Minibinder design against ribonuclease P protein component

The target is the ribonuclease P protein component from the Parcubacteria group.

Target sequence: MALPKKNRLSLKKDIDNVFKRGGTVKGSSLFIKLIDNGGSCSRFAFILPAKHISLATERNRVKRIFSEEIIKNQRLLNRGYDVVISVFKKIDKSRFVFLAQELIETMARIEAIKK

Starting binder sequence: HSEEEEGGPFPDNLDFDEMSEADLAAFGRIILSAYAQALAEHKPASARYLRLRRAMREDPGSRAVVEELFDSFLEFLAEADEQ

Here is the predicted structure of the unmutated complex.
């Protein structure tokens, strides 16, 4: 399930803002930069390098896994973050099912730190 | 009329293999600027950063250069967070 359009972070200037002014949090394999966007809707961009997830079908599957987990989390969608999500190490196909949990745990740490 | 503007959108699939030279150059400039800012906050200029900055200037649409730049930036940020 793809994210609704209102939850997609796509404008170059908005992505620039996240990289320049956003905070950084990482999990065991996920890298996240984010900033409070001042609004009521969170927006997400996924950057999945072929170096780390080599097949396009695999990258698409991981994006779907992330999107489905995010859609289930109304608090996250309504928090008003602009978020860039990437991976910083190679991810074997057998580990894809665990990435959704890592995403939610990593985002939960942001709430604890940001306060 | 609006698709080619500097502030326009990246493709939904931010996949370096599928990005145009113009989109690669735009992404690379975003990362270069963020990397320079992070270096100023944590450490003096890095030899790797300086080489990548020159490579971006000489060939800004190069997929290989942008990929190396992004990898270097993420590695730098990961190391900085381990302090």

All structures and binding effects described here are predicted by computation, not measured in a laboratory.

1. The first mutant changes the binder's alanine 78 to isoleucine in helix 3, where the alanine only grazes target Lys26. Predicted affinity goes up. Ile78 rests against target Lys26, Phe31 and Phe88, so its larger, branched side chain probably fills a nonpolar patch that a methyl group cannot reach. This mutant becomes the template, the design on which further replacements are made.

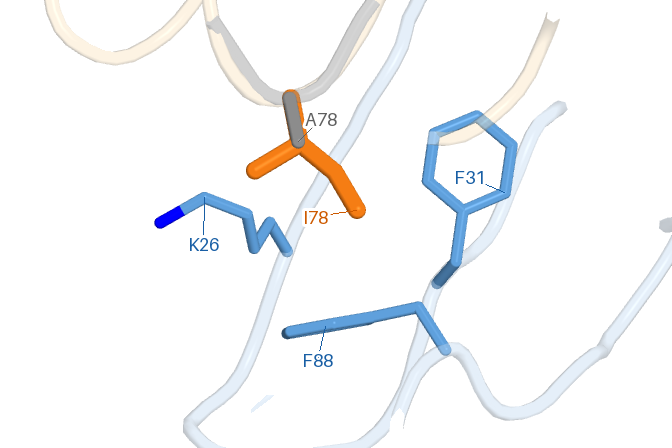
Alanine 78 (gray) to isoleucine (orange), with target Lys26, Phe31 and Phe88 in blue. Only one of the repeated predictions is pictured each time, with dashes for its possible hydrogen bonds; some don't hold up in repeat predictions, and the text doesn't count them.

2. Proline 9 to glutamate, in the binder's N-terminal loop, is paired with leucine 52 to alanine in helix 2. Pro9 lies against target Ser10 and Leu11, and its backbone hydrogen-bonds to target Lys12; Leu52 has no lasting target contact. With these replacements, modelled affinity falls. Glu9 keeps the packing but loses the hydrogen bond, and binder Asp15 loses its salt bridge to target Arg59, although binder Asn13 and Leu14 gain contacts. Either the lost bonds or poorer internal packing without Leu52 could be responsible. The template stays.

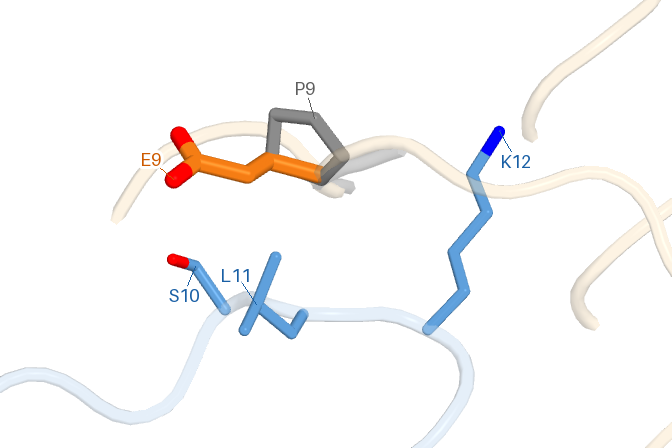
Proline 9 to glutamate, with target Ser10, Leu11 and Lys12.

3. This mutant changes glutamate 6 to leucine in the loop and aspartate 81 to glutamate in helix 3. The old residues just brush target Lys12 and Lys26, respectively. The pair appears to boost predicted binding. Leu6 settles against target Lys12, Lys13 and Asp16, while Glu81 skims target Thr24. Leucine covering the lysines' hydrocarbon stems is a plausible reason, though neither replacement is tested alone. Both enter the template.

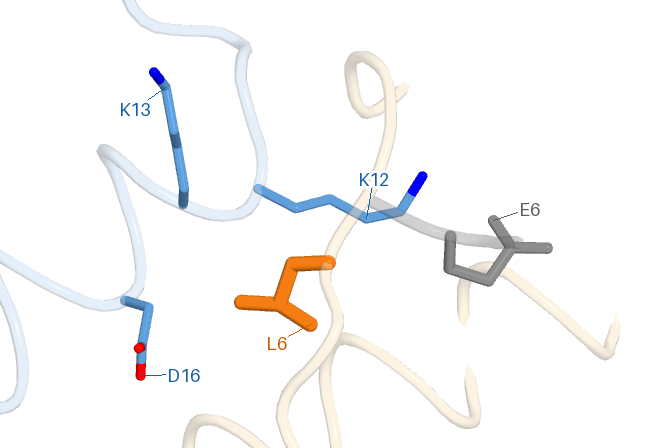
Glutamate 6 to leucine, with target Lys12, Lys13 and Asp16.

4. Aspartate 12 to leucine in the loop accompanies isoleucine 30 to methionine and glutamine 37 to histidine in helix 1. Asp12 forms a salt bridge with target Arg8, Ile30 contacts target Lys12, Asp16 and Phe19, and Gln37 hydrogen-bonds to the backbone of target Lys20. Predicted affinity goes down, and the template stands. Leu12 makes a backbone hydrogen bond with target Ser10 and touches target Lys12, Met30 trades target Lys12 for Ile15, and His37 meets target Lys20 and Arg21. The Arg8 salt bridge disappears, as does one between binder Asp23 and target Lys12, which may outweigh the gains.

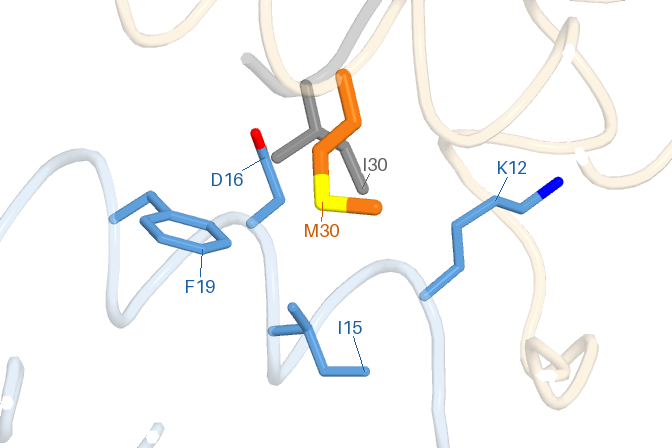
Isoleucine 30 to methionine, with target Lys12, Ile15, Asp16 and Phe19.

5. Glycine 8 to tryptophan alters a loop residue that shares a backbone-to-backbone hydrogen bond with target Lys12. With tryptophan, computed affinity falls sharply. Trp8 leans on target Ser10, and the hydrogen bond is gone. Glycine's small size or flexibility probably lets the two backbones meet, and it stays in the template.

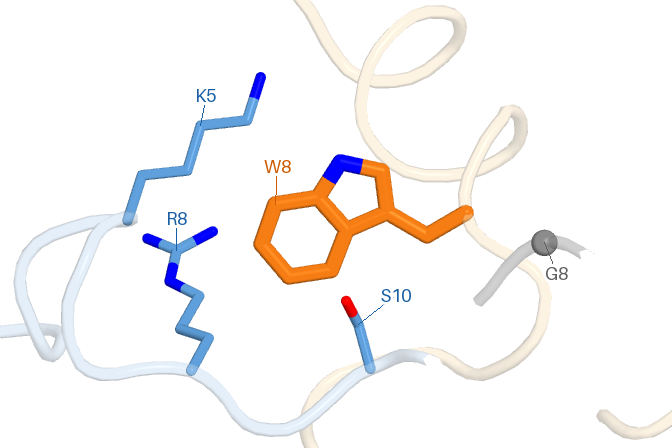
Glycine 8 to tryptophan, with target Lys5, Arg8 and Ser10.

6. Glutamate 5 to aspartate in the loop joins alanine 47 to threonine in helix 2. Neither old residue holds a contact with the target. The pair appears to compromise predicted binding and is not kept. The new residues also stay clear of the target, so the contacts offer no explanation.

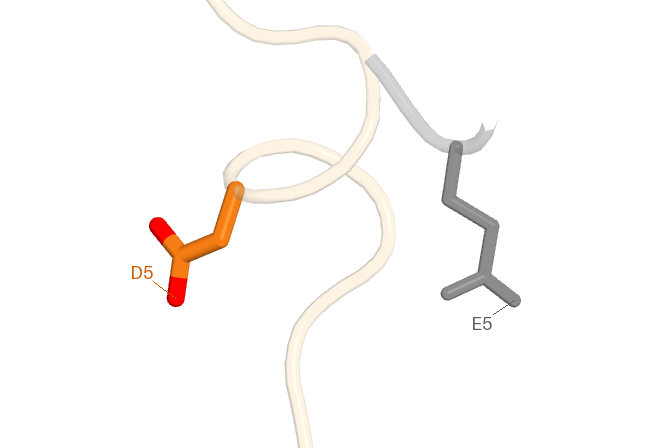
Glutamate 5 to aspartate, with no target residue near enough to show.

7. Three loop replacements come together: proline 9 to glutamate, asparagine 13 to aspartate and proline 44 to alanine. Pro9 contacts target Ser10 and Leu11, Asn13 scarcely reaches target Lys63, and Pro44 is off the interface. Predicted affinity goes up. Asp13 lies against Lys63 and forms a salt bridge with it, Glu9 keeps proline's packing partners, and Ala44 adds no contact. The new charge pair is the likeliest cause, especially as Glu9 also appears in the weaker-predicted mutant 2, but it is not isolated. All three join the template.

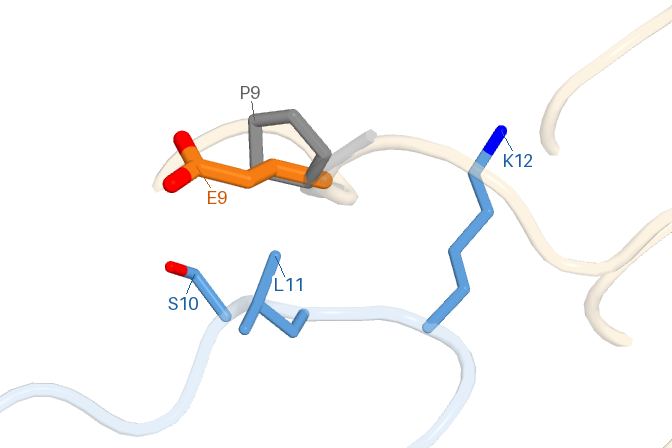
Proline 9 to glutamate, beside target Ser10, Leu11 and Lys12.

8. Glutamine 37 to methionine is combined with leucine 50 to glutamate in helix 2 and serine 62 to aspartate in a loop. Only Gln37 engages the target, at the Lys20 backbone. Modelled affinity stays about where it was, and the template is unchanged. Met37 rests against target Lys20, perhaps making up in packing what it loses in hydrogen bonding.

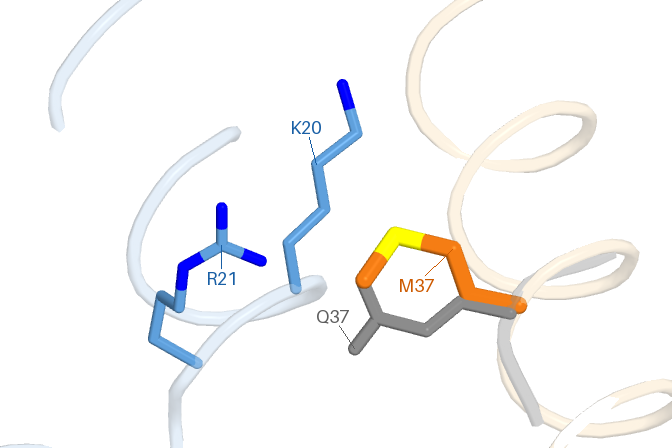
Glutamine 37 to methionine, with target Lys20 and Arg21.

9. The replacements are glycine 7 to glutamate in the loop and tyrosine 35 to tryptophan in helix 1. Gly7 grazes target Lys12, and Tyr35 has no stable target partner. The pair appears neutral in the prediction and is not adopted. Neither new side chain adds a contact, and extra packing of binder Leu14 against target Ile15 and Ala45 brings no evident benefit.

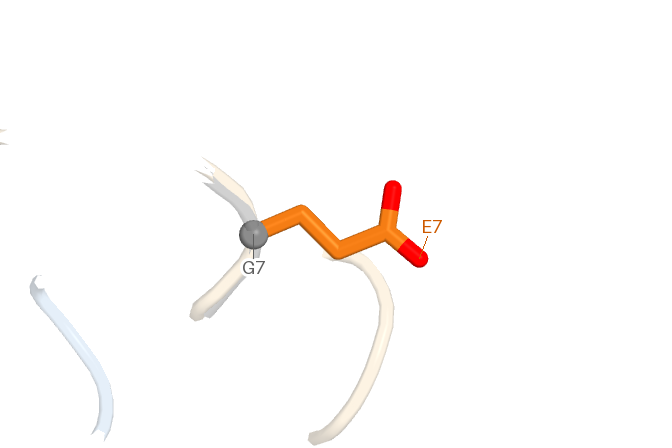
Glycine 7 to glutamate, with no target residue close enough to draw.

10. Glycine 7 to glutamate is now made alone, at the fringe of target Lys12. Predicted affinity stays much the same, and the template is retained. Glu7 still only brushes the lysine, suggesting that an added negative charge does little without a salt bridge.

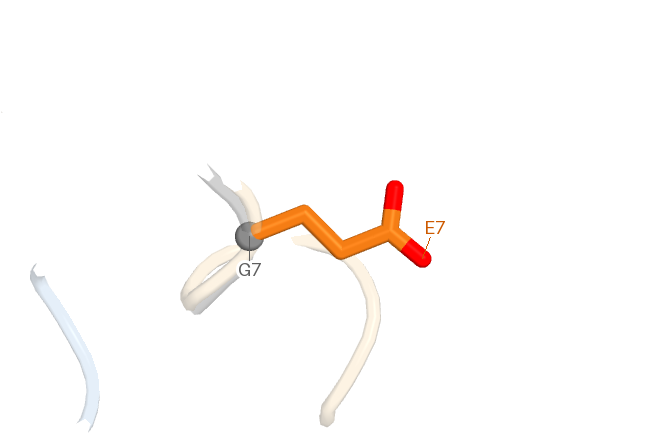
Glycine 7 to glutamate, with no target residue in view.

11. Leucine 6 to tyrosine changes a loop residue that, in the current template, contacts target Asp16. With tyrosine, computed affinity holds roughly level. Tyr6 lies against target Lys12 instead, and binder Glu75 gains a salt bridge to target Lys51. Either large side chain seems able to cover this surface, and Leu6 stays.

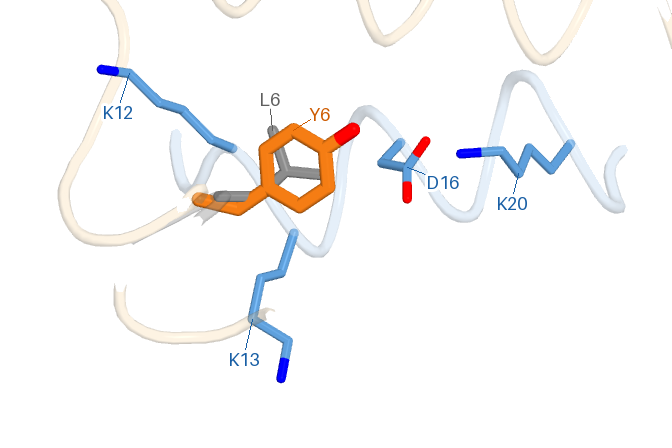
Leucine 6 to tyrosine, with target Lys12, Lys13, Asp16 and Lys20.

12. Glycine 7 to glutamate, near target Lys12, is paired with glutamine 37 to methionine, at the hydrogen bond to target Lys20. The predicted effect appears neutral, so neither is kept. Glu7 remains marginal and Met37 again swaps the bond for packing, apparently an even trade.

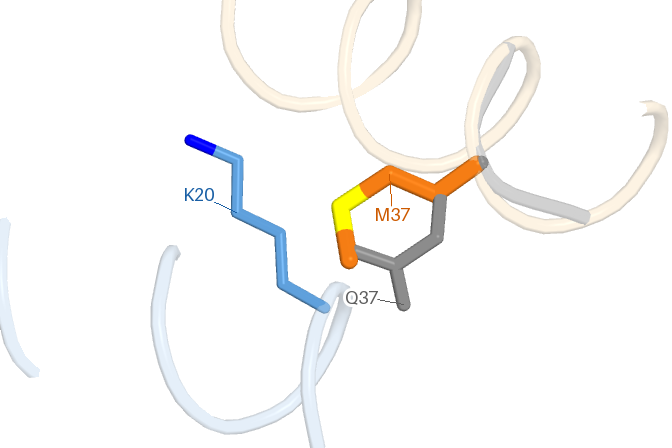
Glutamine 37 to methionine, with target Lys20.

13. This mutant carries glutamate 5 to aspartate, alanine 22 to serine in helix 1 and alanine 80 to leucine in helix 3, all at sites lacking persistent target contact. Predicted affinity stays about the same, probably because the new residues find no partners either. The template stands.

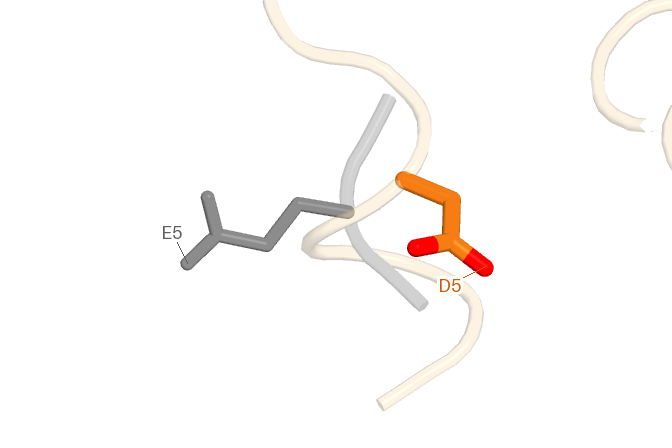
Glutamate 5 to aspartate, with no target residue within drawing range.

14. Glutamate 82 to arginine reverses the charge of a helix 3 residue that lies against target Lys26 in a salt bridge. With arginine, modelled affinity hardly moves. Arg82 lets go of the target, while binder Glu75 pairs with target Lys51. The original bridge may be worth little, or the new one may compensate. The template keeps Glu82.

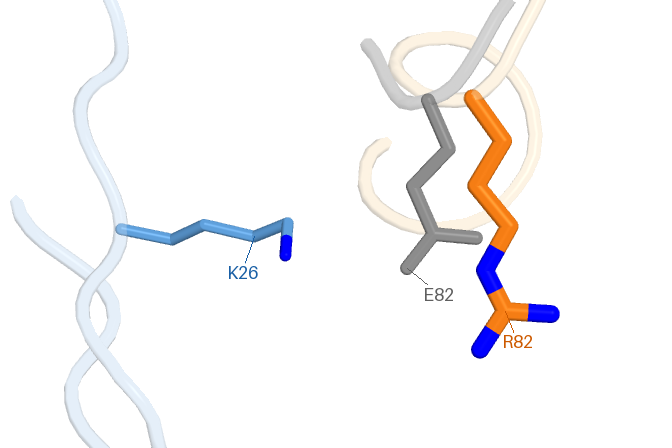
Glutamate 82 to arginine, with target Lys26.

15. Glutamine 37 to methionine comes with aspartate 59 to serine in a loop. Gln37 bonds to the backbone of target Lys20, and binder Asp59 is off the interface. The combination appears neutral for predicted binding and is not carried forward. Met37 packing against Lys20 again seems to substitute for the bond, and Ser59 adds no contact.

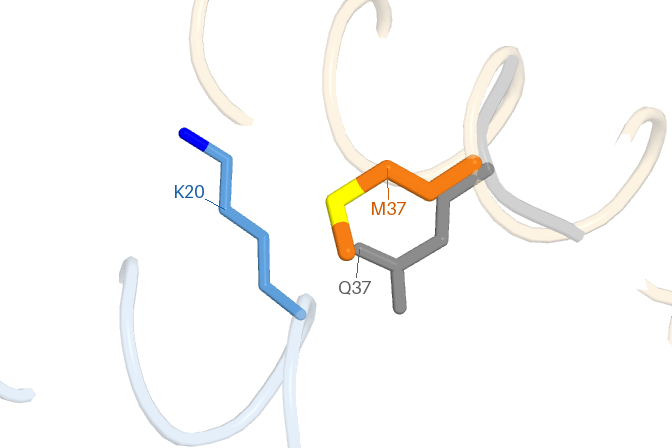
Glutamine 37 to methionine, beside target Lys20.

16. Glutamate 5 to aspartate alone shortens a loop side chain with no regular target partner. Predicted affinity is essentially unchanged, and the template stays. Asp5 merely skims target Lys12. This suggests that the decline in mutant 6 comes from Thr47 or from the combination.

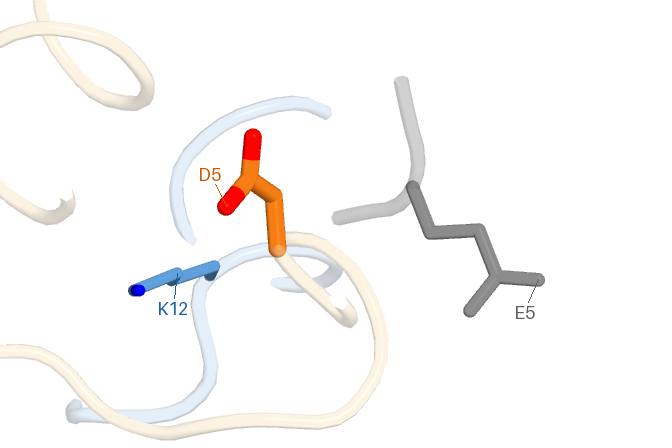
Glutamate 5 to aspartate, with target Lys12.

17. Tyrosine 35 to tryptophan and glutamine 37 to methionine are combined in helix 1; of the two, only Gln37 reaches the target, at Lys20. Computed affinity stays near that of the template, which is retained. Trp35 makes no firm target contact and Met37 lies along Lys20, consistent with their earlier neutral showings.

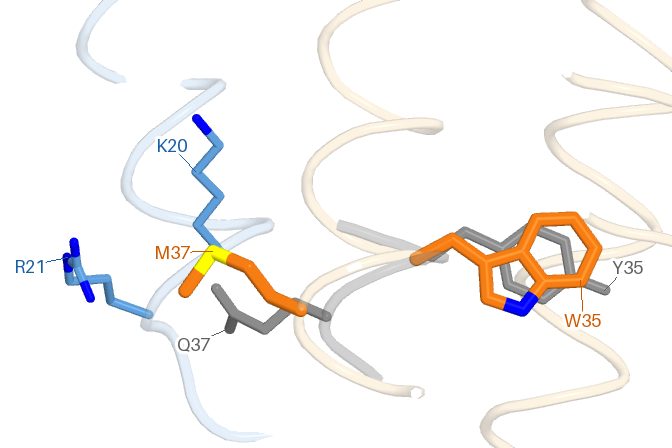
Glutamine 37 to methionine and tyrosine 35 to tryptophan, with target Lys20 and Arg21.

18. Glutamate 5 to aspartate and leucine 50 to glutamate accompany serine 72 to glycine in helix 3. None of the old residues consistently touches the target. The set appears to compromise predicted binding severely and is dropped. The new residues make no lasting contacts, but the binder shifts and its Ser33 loses a hydrogen bond to target Lys20. Since Asp5 and Glu50 each occur in neutral mutants, the suspect is Gly72, which may loosen a helix that carries much of the interface.

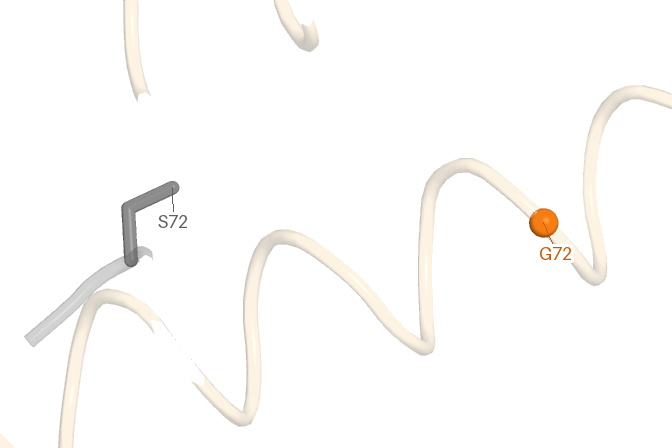
Serine 72 to glycine, with no target residue near enough to show.

The best design is mutant 7, with a confidently modelled interface and far better predicted binding than the start. It carries alanine 78 to isoleucine, glutamate 6 to leucine, aspartate 81 to glutamate, proline 9 to glutamate, asparagine 13 to aspartate and proline 44 to alanine.

Final binder sequence: HSEEELGGEFPDDLDFDEMSEADLAAFGRIILSAYAQALAEHKAASARYLRLRRAMREDPGSRAVVEELFDSFLEFLIEAEEQ

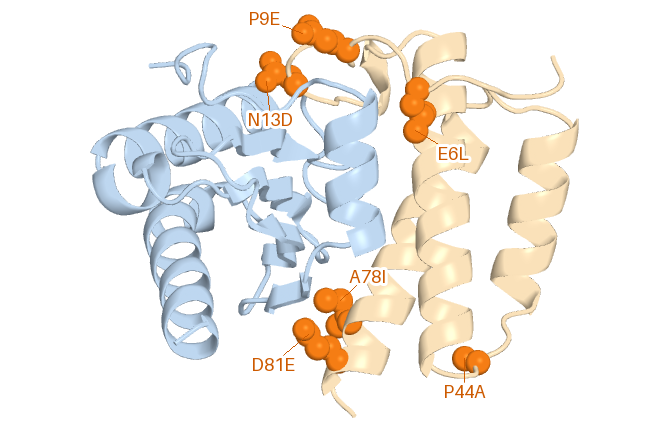
The final complex, with the target pale blue, the binder pale orange and side chains that differ from the start as orange spheres.

The predictions favor a hydrophobic center bordered by acidic residues. Binder Phe27, Ile30, Ile31, Ala34, Phe70 and Phe73 surround target Phe19, and binder Leu14 and Phe16 help cover target Ile47, although most of these positions are never varied. Binder Leu74, Leu77 and Ile78 cover target Phe31, and a larger nonpolar side chain at 78 is the one gain traced to a single replacement.

Around this center, binder Asp12 pairs with target Arg8, Asp13 with target Lys63, Asp15 and Asp17 with target Arg59, Asp23 with target Lys12, and Asp71 with target Lys51. In the N-terminal loop, the models favor leucine or tyrosine at 6 and backbone hydrogen bonds from Gly8 and Phe10 to target Lys12 and Ser10. Binder positions 7, 35, 37 and 82 tolerate some change without predicted gain. The predictions argue against bulk at position 8 and, less certainly because those replacements come in groups, against removing the loop's salt bridges or placing glycine within helix 3.